Mutating a minibinder against a DUF664 protein

The target is a DUF664 domain-containing protein from Lysinibacillus telephonicus, and the binder is an 83-residue minibinder.

Target sequence: MDRHEYEWVKQTRQILLDQCKELSDNDFTKELGFGFQSIRESLIHVAGCYHAWLGSFVLSQTTTHLLTREVINDMQIEDIHSYFQQADIYVETVFEQFADKFDEVIEKELSWKEDSLVVRKTPHQLLIHSITHEFHHKGQIVAMLRLLGYIPKNTDILGLAE

Starting binder: GRLPKELAKEISKEEVRKALYPNSDPNSYDFTQDDYADLFKKQIKEHAEKGSTLEELMKEAKKYFTDSQVERLKALVEAKLKR

The site on the target combines helix residues, including His45, Trp53 and His137, with loop residues such as Phe36, His65, Leu66, Trp112 and Lys113. All structures and outcomes here are model predictions, untested by experiment. Each variant is made from, and compared with, the best design so far, and mutations always refer to the binder.

1. The Asp35Phe/Lys42Asn variant's predicted grip on the target is far looser. Loop residue Asp35 hydrogen-bonds to target His65 and Trp112 and forms a salt bridge with Lys113, while binder Lys42 rests against target Glu114. Phenylalanine cannot make those polar bonds, but the variant's pose is too uncertain to interpret.

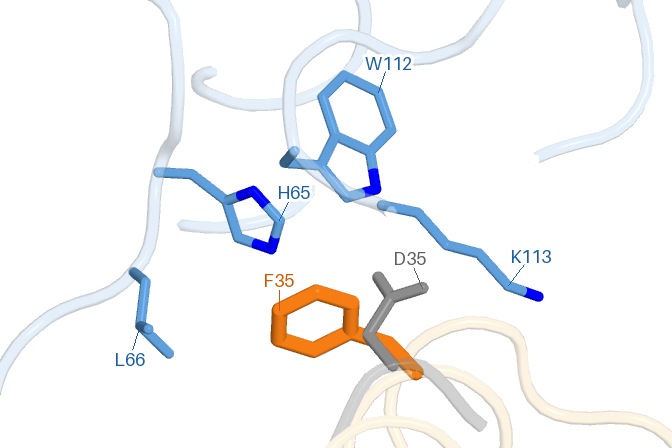
Asp35Phe beside target His65, Leu66, Trp112 and Lys113, with the old side chain gray, the new one orange and target residues blue. Dashes in these pictures mark polar contacts in a single prediction; the text goes by what most predictions agree on, which may be fewer bonds.

2. If we introduce Tyr64Leu and Thr66Val, the model gives looser binding. Tyr64, in helix 3, lies against target Leu67 and Thr68, whereas leucine only grazes that loop. Val66 settles against target Arg69, which apparently cannot make up for losing the broad ring.

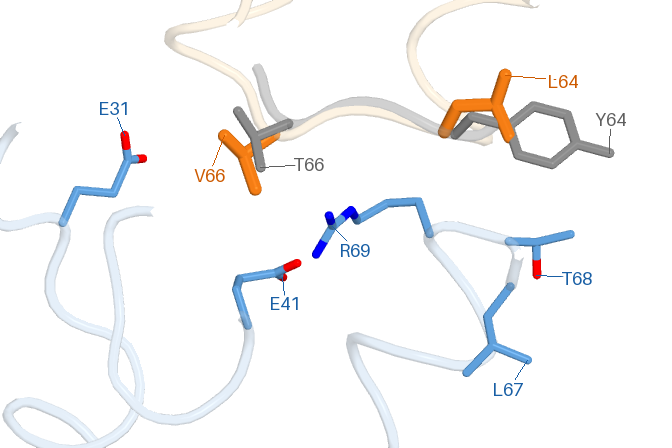
Tyr64Leu and Thr66Val near target Glu31, Leu67, Thr68 and Arg69.

3. Variant Ser28Asp/Thr32Gly behaves as an improved binder in the model. Loop position 28 makes no lasting contact as either residue, and Gly32 gives up threonine's hydrogen bond to target His45. Binder Thr66 gains one to target Glu31. The contacts hardly explain the improvement, though glycine may let the loop relax. Both mutations are carried forward.

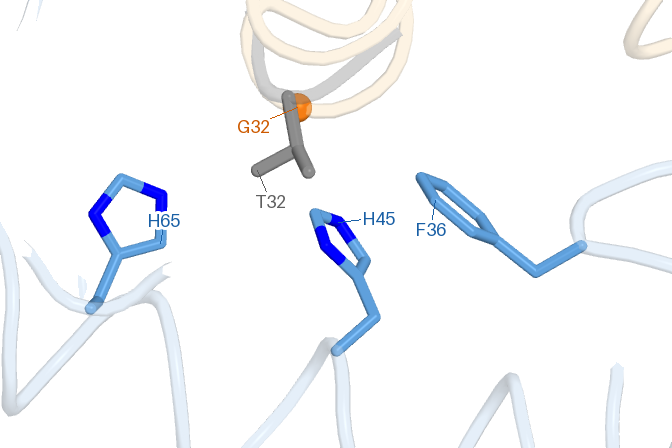
Thr32Gly beside target Phe36, His45 and His65.

4. The Phe31Asp/Lys63Ile variant's computed grip is tighter. Loop residue Phe31 leans on target Trp53 and His129, and aspartate instead hydrogen-bonds to both, as their rings carry NH groups. In helix 3, Ile63 keeps the backbone bond to target Arg69 and adds contact with Thr68. Binder Thr66 loses its new bond. Either mutation could drive the gain, and we keep both.

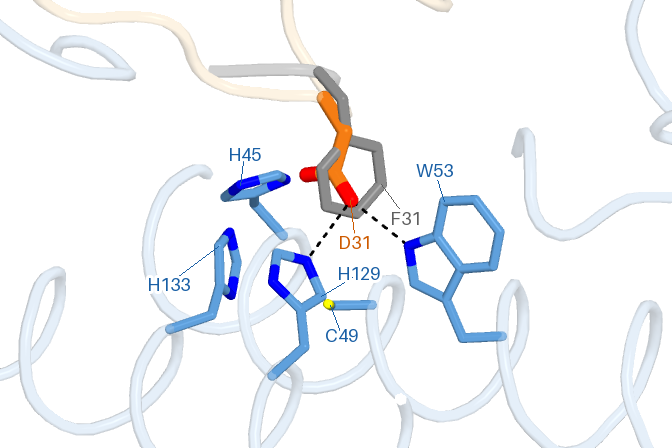
Phe31Asp among target His45, Trp53, His129 and His133.

5. With Asp35Leu and Phe65Asp, we see far looser predicted binding. Leu35 touches target Leu66 and Trp112 but forfeits aspartate's polar bonds, while position 65 stays marginal. The pose shifts, and binder Asp31 and Asp34 lose their polar partners too. Nonpolar contact seems a poor substitute at position 35.

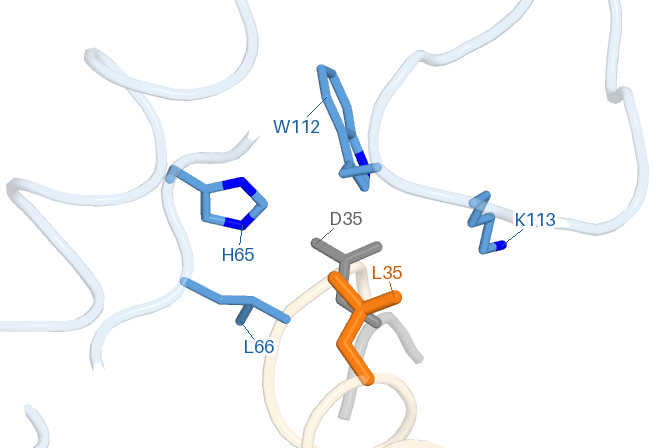
Asp35Leu beside target His65, Leu66, Trp112 and Lys113.

6. Variant Asp38Glu/Leu39Phe is modelled as a compromised binder. In helix 2, Glu38 preserves the salt bridge to target Lys113, but Phe39 loses leucine's light touch on target Leu66. Despite new bonds elsewhere, binder Asp31, Asp34 and Asp35 each lose a polar link, suggesting that larger side chains disturb the neighboring loop.

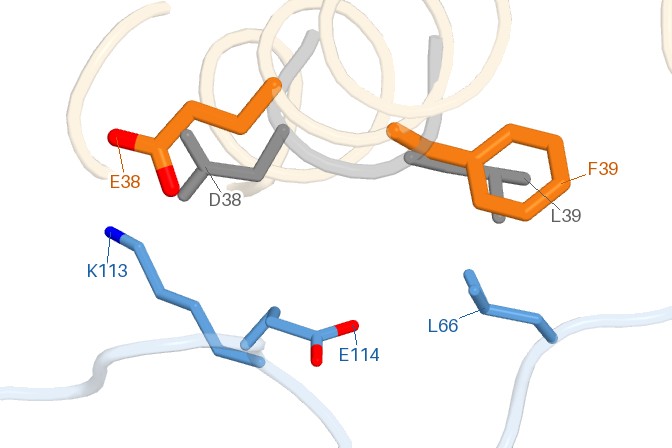
Asp38Glu and Leu39Phe near target Leu66, Lys113 and Glu114.

7. The Gln33Arg/Asp34Glu variant's expected grip is looser. Arg33 sits against target Phe36 as glutamine does, but Glu34 drops the salt bridge to target Lys113. Binder Asp30 and Asp31 also lose hydrogen bonds to target His133 and Trp53, respectively, which may contribute.

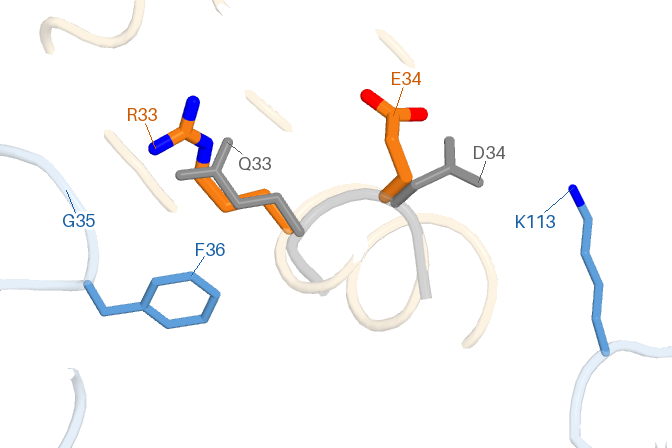
Gln33Arg and Asp34Glu near target Gly35, Phe36 and Lys113.

8. If we introduce Asp35Glu and Glu46Met, predicted binding loosens. Glu35 still hydrogen-bonds to target His65 and Trp112 but no longer pairs with Lys113, so length may matter as well as charge. Met46, in helix 2, removes a like charge near target Glu114 without rescuing the variant.

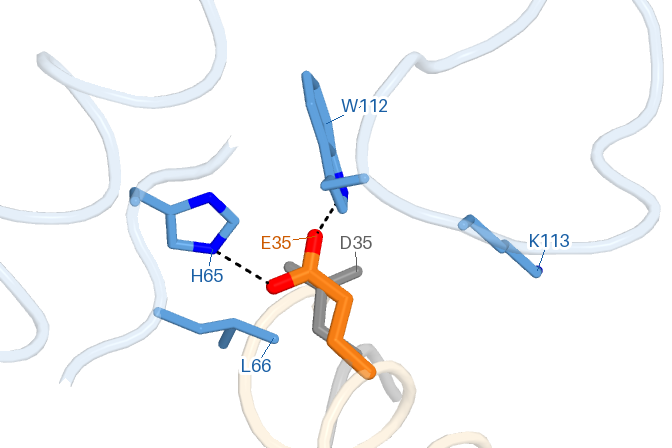
Asp35Glu beside target His65, Leu66, Trp112 and Lys113.

9. Variant Tyr21Phe/Phe65Gln comes out of the model as a weaker binder. Both rings at loop position 21 rest on target Phe36, and both residues at 65 merely brush target Arg69. These contacts leave the loss unexplained.

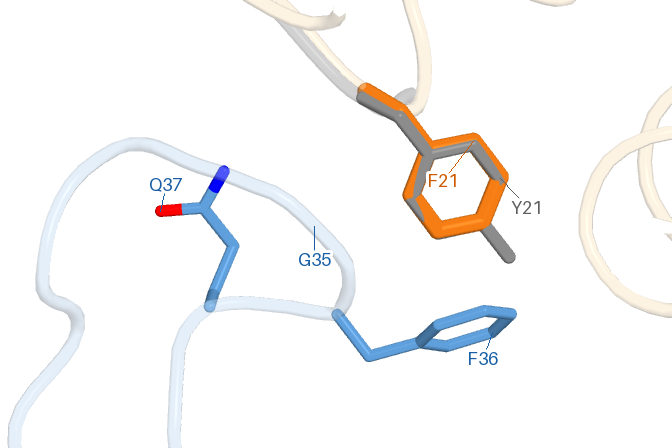
Tyr21Phe near target Gly35, Phe36 and Gln37.

10. The Asp35Val/Asp38Trp variant's predicted hold is looser. Val35 retains only nonpolar contact with target Trp112. Trp38 spreads along the target loop from Trp112 to Asp115, but neither new residue can form a salt bridge with Lys113. Although salt bridges appear elsewhere, binder Asp31 loses its hydrogen bonds. The added surface apparently cannot replace the original polar network.

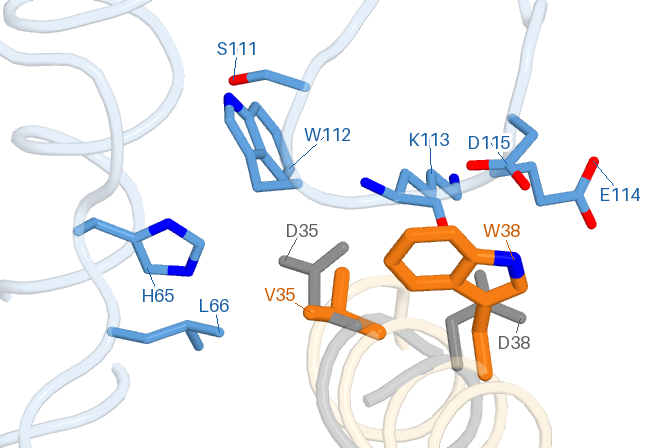
Asp35Val and Asp38Trp with target His65, Leu66 and Ser111 through Asp115.

11. Introducing Asn23Arg and Tyr64Arg gives looser computed binding. Arg23, in a loop, loses asparagine's hydrogen bond to the backbone of target Gly33. Arg64 bonds to the backbone of target Leu66 and Leu67 but gives up tyrosine's snug fit against Leu67. As in variant 2, the ring may be what is missed.

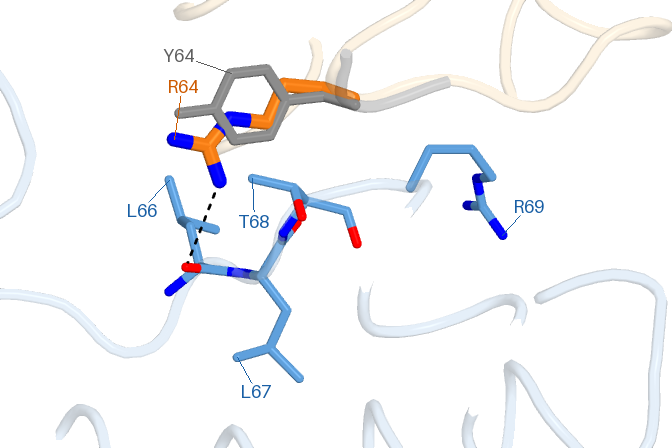
Tyr64Arg beside target Leu66 through Arg69.

12. Variant Ser24Val/Ser68Glu behaves as a poorer binder in the prediction. Val24 adds only glancing loop contacts. Ser68, in helix 4, hydrogen-bonds to target Glu31, whereas glutamate loses that bond and is probably repelled by the like charge. Binder Asp31 also loses its hydrogen bonds.

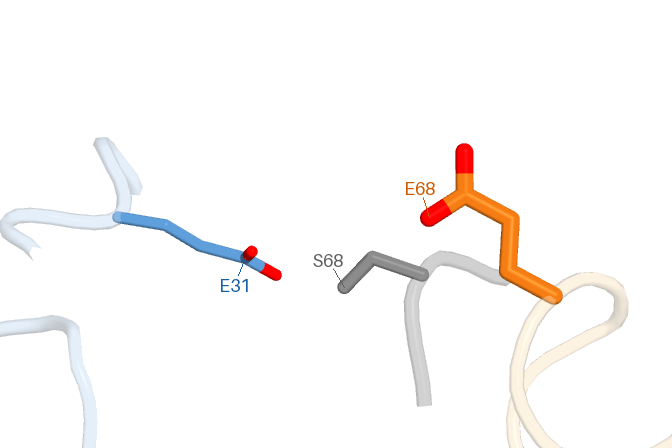
Ser68Glu near target Glu31.

13. The Gly32Gln/Phe65Trp variant's modelled grip is far looser. Gln32 hydrogen-bonds to target His45 and touches His65, while Trp65 remains at the fringe near target Arg69. The richer contacts do not explain the drop. Together with variant 3, it hints that position 32 favors glycine's small size or flexibility, though tryptophan could also be responsible.

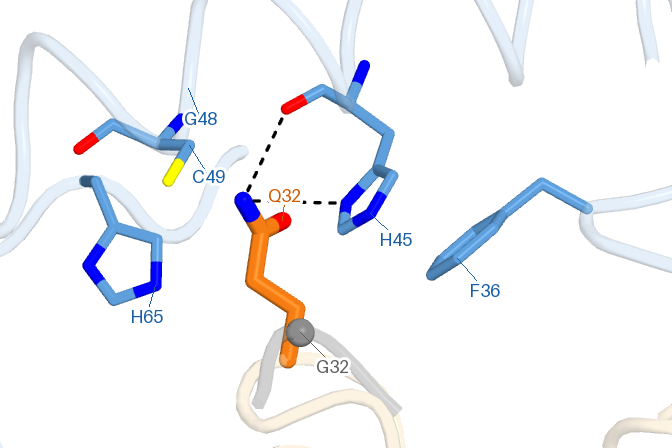
Gly32Gln among target Phe36, His45, Cys49 and His65.

14. If we introduce Tyr36Arg and Lys62Trp, we can expect far looser binding. Tyr36, in helix 2, covers target Leu66. Arginine abandons that hydrophobic contact and brings a positive charge near target Arg69, a likely penalty. Position 62 stays peripheral, and binder Asp31 and Asp35 each lose a hydrogen bond.

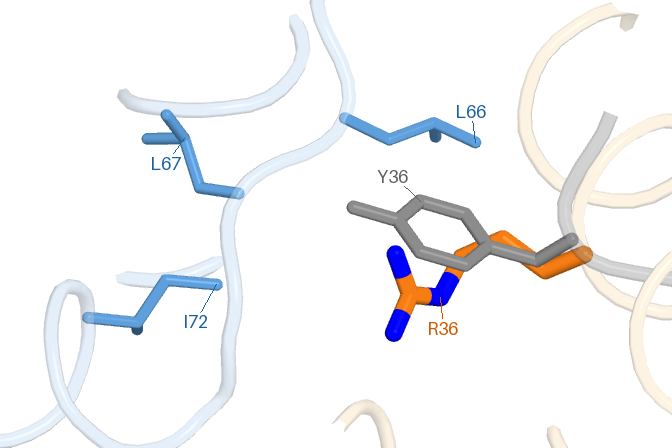
Tyr36Arg near target Leu66, Leu67 and Ile72.

15. Variant Asp30Leu/Asp31Gln is predicted to be a compromised binder. Loop residue Asp30 hydrogen-bonds to target His45, His133 and His137, and leucine loses all of this. Gln31 keeps the bond to target His129 but only leans on Trp53, and binder Asp35 loses its salt bridge. The histidine cluster seems to need a polar partner.

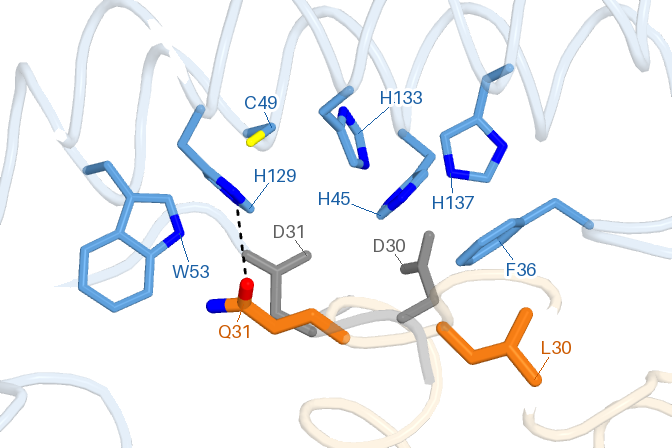
Asp30Leu and Asp31Gln among target His45, Trp53, His129, His133 and His137.

16. The Asn23Gly/Asp34Glu variant's predicted grip is tighter. Gly23 surrenders the bond to target Gly33, and the pose shifts. Glu34 trades the salt bridge with target Lys113 for contact with Leu66 and Trp112 and a backbone bond to His65. Binder Asp28 replaces Asp30 at the histidine cluster, while Pro22 and Asn27 gain backbone bonds to target Gln37 and His136, respectively. Asp34Glu was also in the weaker variant 7, so glycine may be what allows this rearrangement, though neither mutation is tested alone. We keep both.

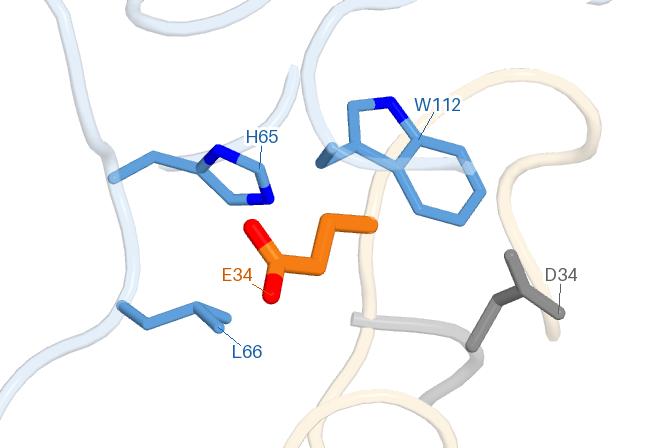
Asp34Glu beside target His65, Leu66 and Trp112, with the old binder laid onto the new pose.

17. With Asp28Glu and Phe65Trp, computed binding becomes looser. Asp28 bonds to target His45, His133 and His137 through its backbone and to His136 and Gln140 through its side chain. Glutamate only skims Gln140, and Trp65 again just brushes target Arg69. The pose shifts and binder Asn27 loses its bond, suggesting that the longer acid fits this arrangement poorly.

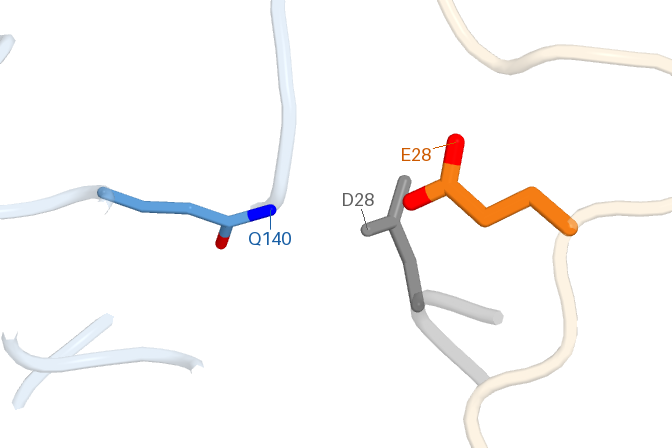
Asp28Glu near target Gln140, with the old binder laid onto the new pose.

The best design overall is variant 16, carrying Asn23Gly, Ser28Asp, Phe31Asp, Thr32Gly, Asp34Glu and Lys63Ile. It is predicted to bind far better than the starting binder, with a confidently modelled interface.

Final binder: GRLPKELAKEISKEEVRKALYPGSDPNDYDDGQEDYADLFKKQIKEHAEKGSTLEELMKEAKIYFTDSQVERLKALVEAKLKR

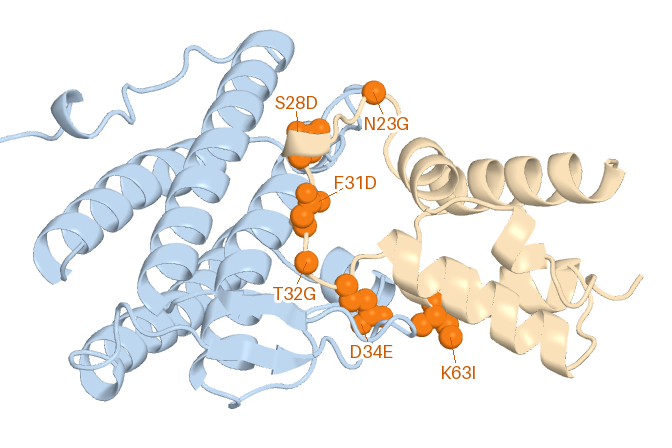
The final complex, with the target pale blue, the binder pale orange and side chains that differ from the start as orange spheres.

What does this target want? The predictions favor a flexible, acidic binder loop, with glycines at 23 and 32 and short carboxylates facing the target's polar rings. In the final pose, binder Asp28 engages the histidine cluster and Gln140, Asp30 bonds to target Trp53 and His129, and Glu34 lies against target Leu66 and Trp112. In the earlier pose, every variant replacing binder Asp35 fares worse.

Around this loop, the predictions favor aromatic or nonpolar cover: binder Tyr21 and Tyr29 on target Phe36, Tyr36 and Leu39 on target Leu66, and Ile63 and Tyr64 along target Leu67 and Thr68. A small hydrogen-bond donor at binder position 68 suits target Glu31.

They disfavor making the loop's contacting aspartates hydrophobic, lengthening Asp28 or Asp35, adding bulk at position 32, replacing Tyr36 or Tyr64, and placing like charges beside target Arg69 or Glu31. Because the mutations come in pairs, each single-position preference remains an inference.